# Side-chain requirements for a minibinder against an Alicyclobacillus PepSY domain

The site on this PepSY domain-containing protein from Alicyclobacillus posed a mixed chemical problem: its strands presented hydrophobic side chains among charged ones. A binder to such a surface must exclude water from the former without leaving the latter buried and unpaired.

Target sequence: MNSSVQVSREALRAAFLASREAYTKKLQKYAKCSPSEAKKVIESAHPNMKIDNLELRNIRTNLVYMATAENDDNRFLVVIDAGNAKVLLDRPLPTHHERVFAGG

Starting 70-residue minibinder: PSYEELKAEIEAYRLKVMSRVKPSEKEKAFNIDIIFAGIEFLIDSGKKSLEELLEIFEEKKKDIEKILNQ

Predicted starting complex, target first:
């Protein structure tokens, strides 16, 4: 019996995310700021918004938390220094409402 | 474009941008890499369509140009 080995897109994505999660767990012990502290900083910057995703990442030699904060109307990409909890990036993400009238 | 084509386009752009950053400009390089990592983070979430990701990439190119011109 011949079979082609096929992996669903869902299984491939799950395997990728699990691998990345394992890597970030190893990095967590080097972060001076906890995920809870990062969430509090984001919530202070964007009150009444949902933190959709929060992930620790290594950029060059620096550890940072990356997250999105959003509500019905607005979305932000937020990056927090994992050493001192300072906001390194806080930028709006494009929405359908901002295309033409936001002009150059 | 396909998901793979978008990732390849982003990487090609990253190489072009980083060639414009002097080795001594470490903070500029870091700030630009934060933006690229942010795009990768959004792609990895699986919650954004290719159309949304293309729009985000175009907007972030503007942010990168601002940093390059500092």
């Amino acid at each position: 019996m011949n079979s082609s080995v096929q992996v669903s897109r869902e299984a491939l994505r799950a395997a990728f995310l699990a691998s990345r999660e394992a890597y970030t767990k190893k990095l967590q012990k080097y972060a001076k700021c906890s995920p809870s502290e990062a969430k509090k900083v984001i919530e202070s910057a964007h009150p009444n918004m949902k933190i959709d995703n929060l992930e620790l990442r290594n950029i060059r030699t620096n550890l940072v938390y990356m997250a999105t904060a959003e509500n019905d109307d607005n979305r932000f990409l937020v990056v927090i220094d994992a050493g001192n909890a300072k906001v390194l990036l806080d930028r709006p993400l494009p929405t359908h409402h901002e295309r033409v009238f936001a002009g150059g | 474009p396909s998901y793979e084509e978008l990732k390849a386009e982003i990487e090609a752009y990253r190489l072009k941008v980083m060639s414009r950053v002097k080795p001594s400009e470490k903070e500029k390089a870091f700030n630009i890499d934060i933006i690229f990592a942010g795009i990768e983070f959004l792609i990895d979430s699986g919650k954004k369509s290719l159309e949304e990701l293309l729009e985000i990439f175009e907007e972030k190119k503007k942010d990168i140009e601002k940093i390059l011109n500092q």

All structures and binding effects were computed rather than measured, and may be mistaken. Each design was made from, and compared with, the best so far, termed the reference.

## The central helix and its neighbor

Design 1 changed binder phenylalanine 41 to lysine. The ring, on helix 2, had rested against target Asn53, Glu55, Arg57, Met66, Ala67 and Leu77. In silico, the mutation greatly lowered affinity. No reliable pose emerged, but a flexible, charged chain was probably a poor substitute for a broad ring covering the strands.

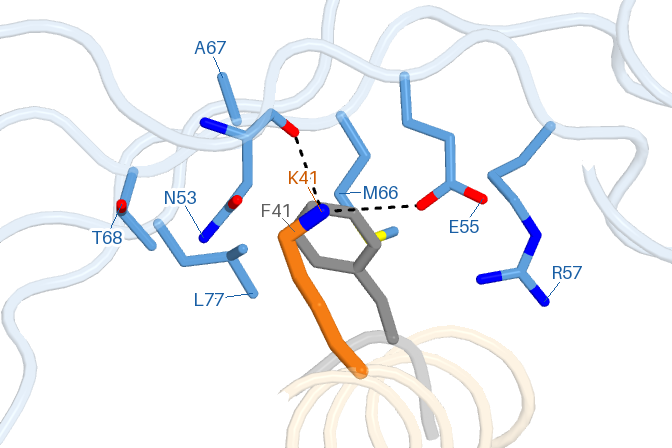
Phenylalanine 41 to lysine (old side chain gray, new orange), with target residues including Glu55, Met66 and Leu77 in blue. In every panel, a dashed line is a polar contact in that particular model; only those that persist from model to model count as bonds in the text.

Design 2 changed binder aspartate 44 and serine 45 to tyrosine. Asp44 had formed salt bridges with target Arg20 and Arg57, while Ser45 had grazed target Arg13 and Asn53. There was reason to expect much weaker binding. The binder could not be placed confidently; lost charge pairing was a plausible cause, although the mutations were not separated here.

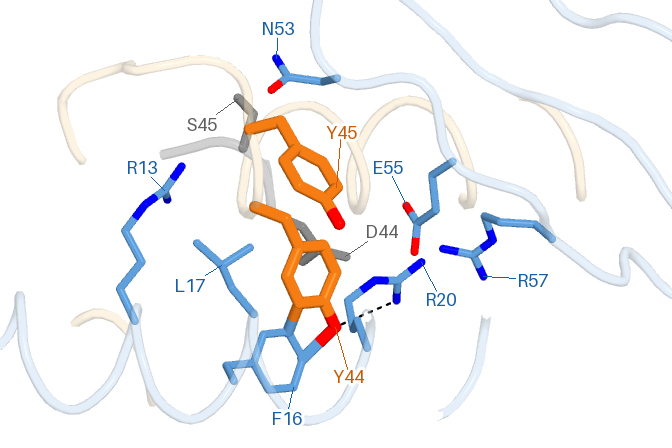
Aspartate 44 and serine 45 to tyrosine, with target Arg13, Arg20, Asn53 and Arg57.

Design 3 changed binder glutamate 52, a helix 3 residue paired with target Arg75, to aspartate. Were this adopted, the target was predicted to be held about equally tightly. Asp52 hydrogen-bonded to target His96 instead, so one polar contact may have compensated for another. The mutation was not retained.

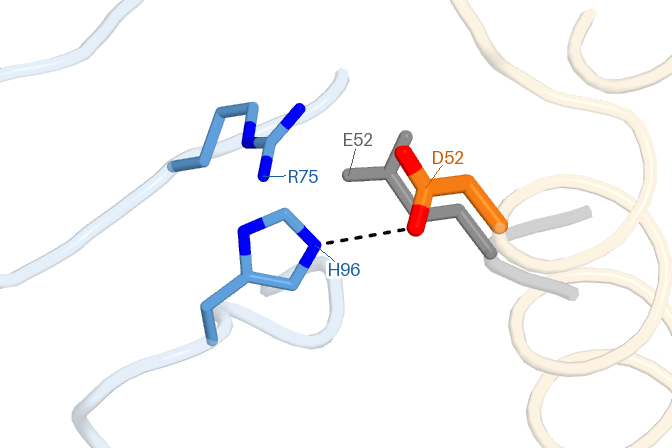
Glutamate 52 to aspartate, with target Arg75 and His96.

Design 4 changed binder isoleucine 34 to phenylalanine. This helix 2 residue had nestled among target Ile59, Val79, Leu88 and Leu89. The computed outcome was a strongly destabilized complex. No dependable pose was found, perhaps because the rigid ring was too large for a patch that accommodated isoleucine.

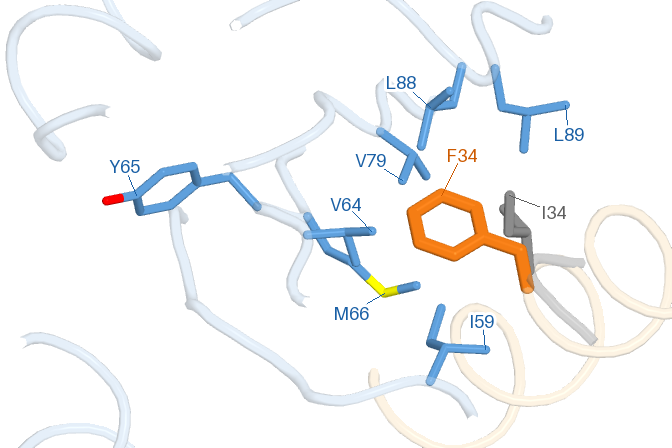
Isoleucine 34 to phenylalanine, overlaid on the earlier pose, with target Ile59, Val79, Leu88 and Leu89.

Design 5 changed binder isoleucine 56 to proline and aspartate 63 to arginine, both in helix 3. The former had lain against target Pro94, and the latter had scarcely reached target Arg91. Modelled affinity fell, and the pose was uncertain. Proline could have disrupted the helix, or arginine could have repelled target Arg91.

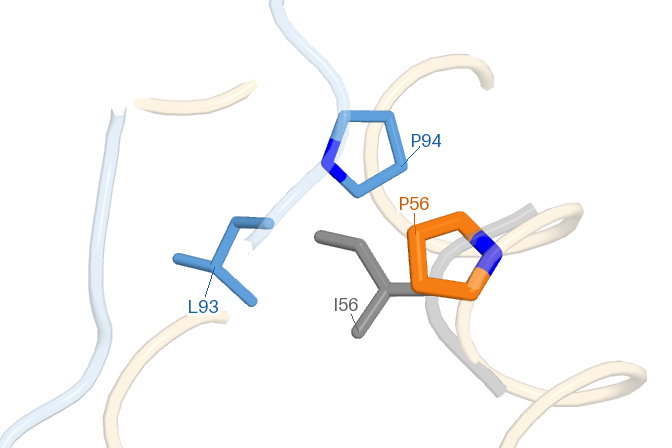
Isoleucine 56 to proline, with target Leu93 and Pro94.

Design 6 changed binder lysine 26 to serine and glycine 38 to alanine, both in helix 2. Lys26 had lacked a persistent contact, and Gly38 had only brushed target Met66 and Leu77. The calculations gave reason to expect much stronger binding, and this design became the reference.

Ala38 packed against target Leu77, while Ser26 remained unengaged. The added methyl group plausibly filled a gap and favored the helix, although neither mutation was tested alone. Elsewhere, binder Glu59 left target Pro94, binder Lys60 lost its hydrogen bond to the target Pro92 backbone, and binder Arg14 and Lys60 approached the like charges of target Arg60 and Arg91, respectively.

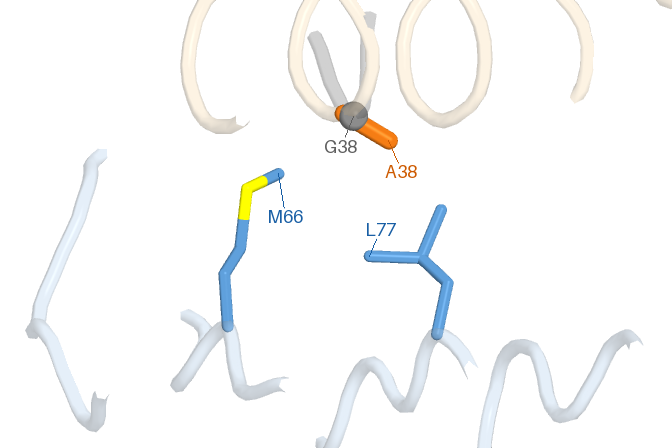
Glycine 38 to alanine, with target Met66 and Leu77.

## The C-terminal turns of helix 2

Design 7 changed binder aspartate 44 to tyrosine alone. Besides bridging target Arg20 and Arg57, the aspartate had touched target Leu17 and made a backbone hydrogen bond with target Arg13. With this mutation, the target was expected to be held far more weakly. Tyr44 lay against target Arg13 and Phe16, while binder Ile34 and Phe41 lost contact with target Ile59 and Arg57, respectively. Aromatic packing apparently could not replace the salt bridges, even though binder Glu40 now paired with target Arg57.

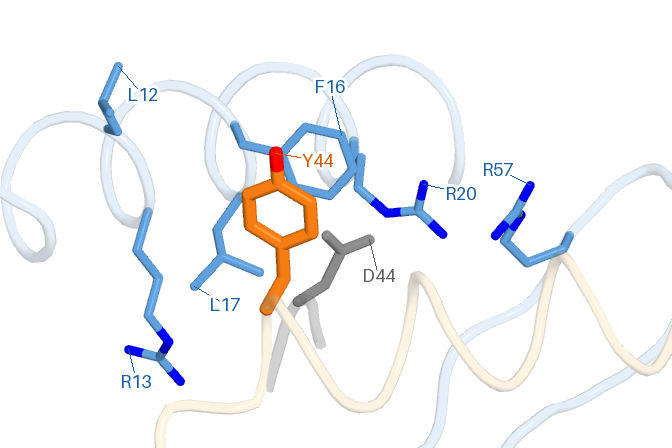
Aspartate 44 to tyrosine, with target Arg13, Phe16, Arg20 and Arg57.

Design 8 changed binder phenylalanine 41, which had spanned the target strands around Met66, to asparagine. The predicted outcome was severe destabilization of the complex. No trustworthy pose resulted; a small polar amide presumably could not supply the ring's nonpolar surface.

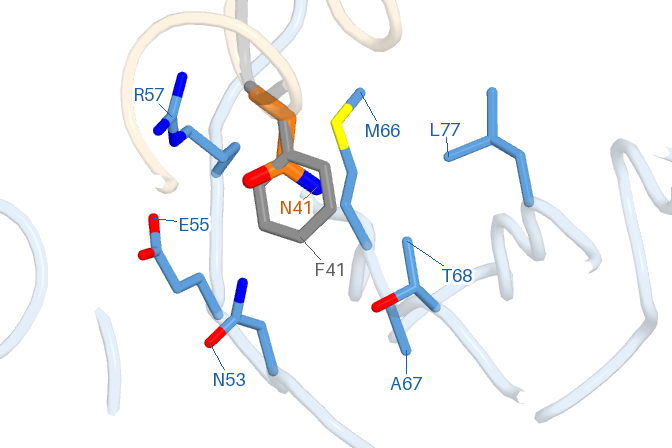
Phenylalanine 41 to asparagine, overlaid on the earlier pose, with target Glu55, Met66 and Leu77.

Design 9 changed binder leucine 42, which had contacted target Leu93, to isoleucine. In silico, affinity dropped sharply. Ile42 still touched target Leu93, and only a contact between binder Lys47 and target Asp52 disappeared. The contacts did not explain so large an effect, although branching next to the backbone may have suited the helix poorly.

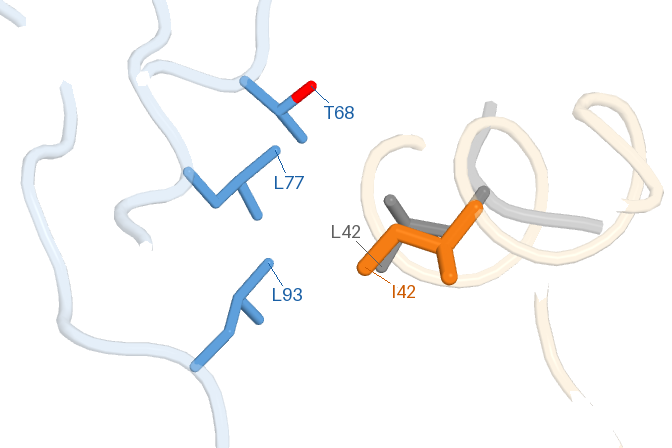
Leucine 42 to isoleucine, with target Thr68, Leu77 and Leu93.

Design 10 changed the same binder residue, leucine 42, to tyrosine, again opposite target Leu93. Binding was expected to be much weaker. The complex could not be modelled with confidence, but the larger, hydroxyl-bearing ring may not have fitted the space occupied by leucine.

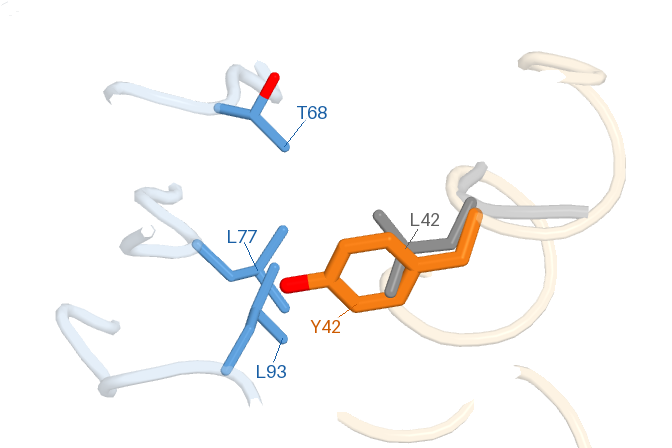
Leucine 42 to tyrosine, overlaid on the earlier pose, with target Thr68, Leu77 and Leu93.

## Helix 3 and the flanks of the interface

Design 11 changed binder glutamate 55 to serine and aspartate 63 to alanine. Glu55 had leaned on target Pro94, and Asp63 had formed a salt bridge with target Arg91. Were both adopted, the predicted hold on the target would be far weaker. Ser55 only grazed target Arg99, and Ala63 had no lasting partner. Binder Glu4 gained a salt bridge with target Arg9, and binder Lys60 was no longer near target Arg91. Losing the Asp63 bridge may have outweighed these changes, but its contribution was not isolated.

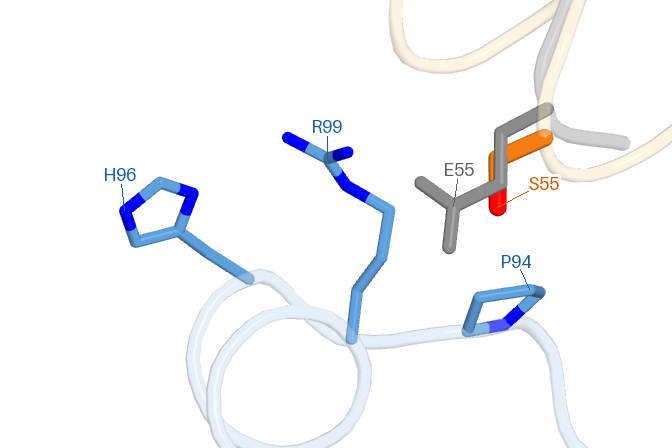
Glutamate 55 to serine, with target Pro94, His96 and Arg99.

Design 12 changed binder phenylalanine 30 to histidine and aspartate 44 to glutamine, toward opposite ends of helix 2. Phe30 had covered target Ile59, Asn62 and Leu88, while Asp44 had paired with target Arg20 and Arg57. The modelled outcome was a much less stable complex. His30 kept target Ile59 and Asn62, hydrogen-bonding to the latter, but lost Leu88. Gln44 reached both arginines through hydrogen bonds only. Reduced hydrophobic cover, the missing charge, or both could have been responsible.

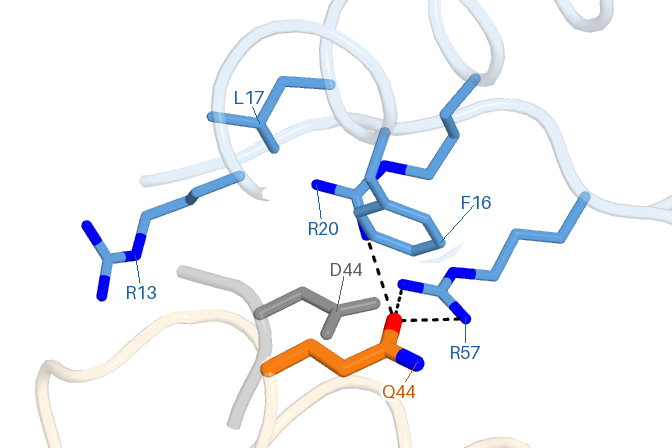
Aspartate 44 to glutamine, with target Arg13, Arg20 and Arg57.

Design 13 changed binder lysine 60, whose positive charge on helix 3 had sat near target Arg91, to phenylalanine. In silico, affinity rose greatly, and this design became the reference. Phe60 settled against target Leu77, Arg91 and Leu93, and binder Glu59 gained a salt bridge with that arginine. The mutation probably both removed a repulsion and extended the hydrophobic interface.

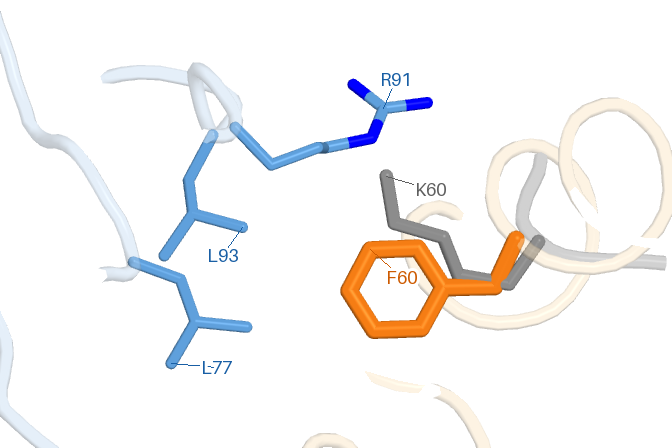
Lysine 60 to phenylalanine, with target Leu77, Arg91 and Leu93.

Design 14 changed binder glutamate 59 to aspartate. Glu59 had engaged target Arg91 through a salt bridge and a backbone hydrogen bond. There was reason to expect binding neither appreciably stronger nor weaker, and the reference stood. Asp59 lacked the hydrogen bond but kept the bridge and touched target Pro94, suggesting that either acid could serve.

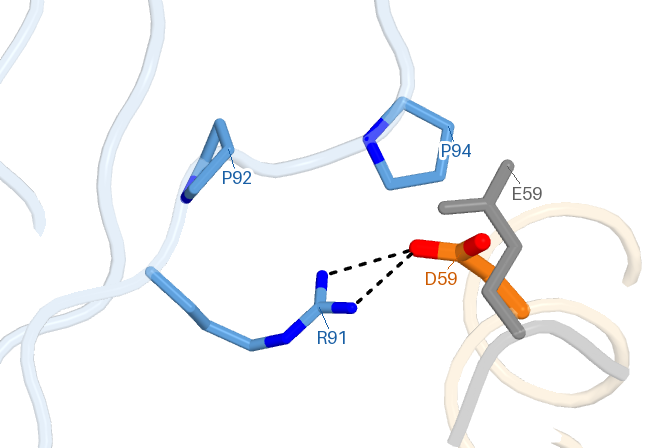
Glutamate 59 to aspartate, with target Arg91, Pro92 and Pro94.

Design 15 changed binder glutamate 55, which had rested on target Pro94, to lysine. With the charge reversed, the target was predicted to be held about as tightly, and the mutation was not kept. Lys55 made no persistent contact, while binder Glu52 met target His96. The original packing at position 55 thus appeared dispensable.

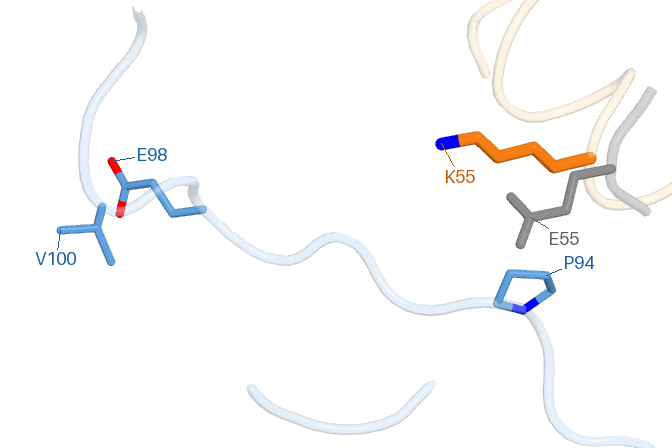
Glutamate 55 to lysine, with target Pro94, Glu98 and Val100.

## The strand surface and adjoining loops

Design 16 changed binder phenylalanine 41, which had stretched across the strands from target Asn53 to Leu77, to isoleucine. The computed outcome was marked destabilization. Ile41 retained target Glu55, Arg57 and Met66 but not Asn53, Ala67 or Leu77. Binder Ile34 also lost target Leu88 and Leu89, and binder Asp44 lost its bridge to target Arg57. New contacts from binder Ala29, Glu40 and Lys48 to target Arg60, Arg57 and Glu70, respectively, evidently did not compensate. Hydrophobicity without the ring's reach seemed insufficient.

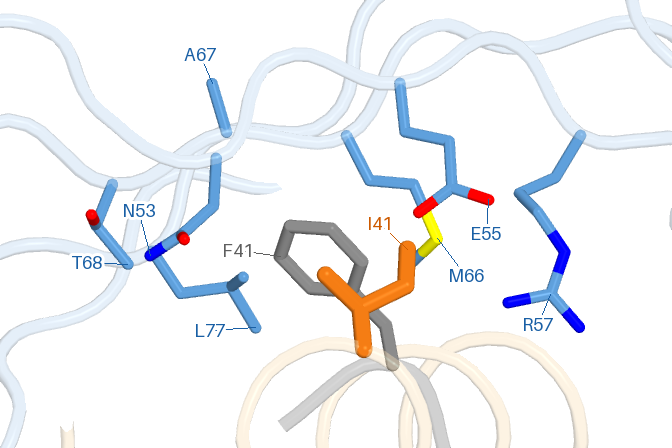
Phenylalanine 41 to isoleucine, with target Glu55, Arg57, Met66 and Leu77.

Design 17 changed binder alanine 29 to phenylalanine and isoleucine 56 to alanine. Ala29, on helix 2, had just reached target Arg60, and Ile56 had packed against target Pro94. In silico, affinity decreased. Both new residues merely brushed those partners, and binder Phe60 lost target Leu93. The smaller residue at position 56 may have loosened packing along the target loop.

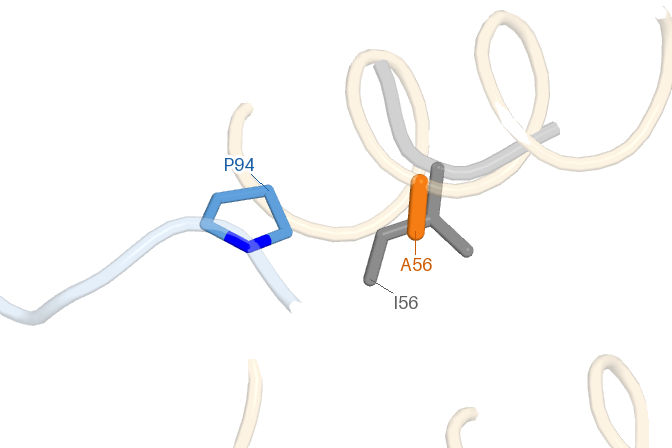
Isoleucine 56 to alanine, with target Pro94.

Design 18 changed binder alanine 29 to phenylalanine and isoleucine 43 to arginine. These helix 2 residues had made only glancing contact with target Arg60 and Arg13, respectively. Binding was expected to remain about the same, and the reference was kept. Phe29 now lay against target Arg60, Arg43 found no steady partner, and binder Glu52 touched target His96. This pointed to position 56 as the likelier liability in design 17, without proving it.

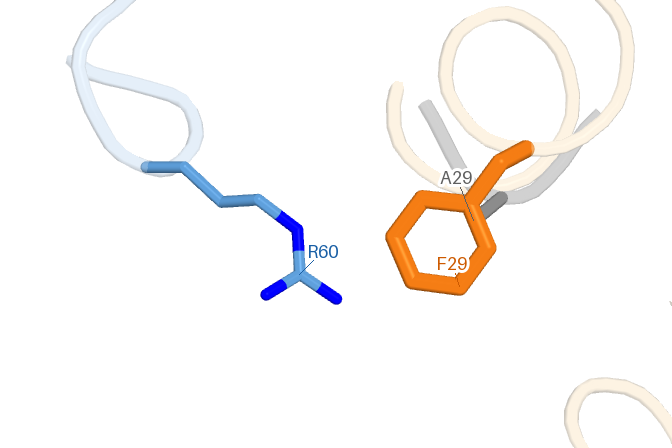
Alanine 29 to phenylalanine, with target Arg60.

## The interface as a whole

Design 13 was the best overall, with a confidently modelled interface and far stronger predicted binding than the starting binder. It carried lysine 26 to serine, glycine 38 to alanine and lysine 60 to phenylalanine.

Final sequence: PSYEELKAEIEAYRLKVMSRVKPSESEKAFNIDIIFAAIEFLIDSGKKSLEELLEIFEEFKKDIEKILNQ

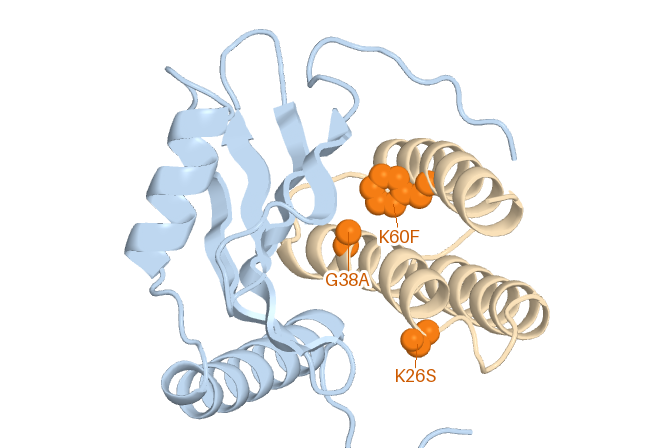
The final complex, with the target pale blue, the binder pale orange and side chains differing from the start as orange spheres.

The predictions favored a closely fitted hydrophobic face on the binder: Phe41 across the strands, Ile34 in the aliphatic patch, Leu42 against target Leu93, and Phe60 over target Leu77, Arg91 and Leu93. Support for a small alanine at binder position 38 and for nonpolar bulk at positions 30 and 56 came only from paired mutations.

Around this face, they favored acids opposite the target's arginines, most clearly binder Asp44 at target Arg20 and Arg57, and more tentatively binder positions 59 and 63 at target Arg91. Binder positions 29, 43, 52 and 55 tolerated some variation. The predictions argued against replacing the ring at binder position 41, enlarging position 34, reshaping position 42, removing the charge at position 44, or placing a positive side chain beside target Arg91.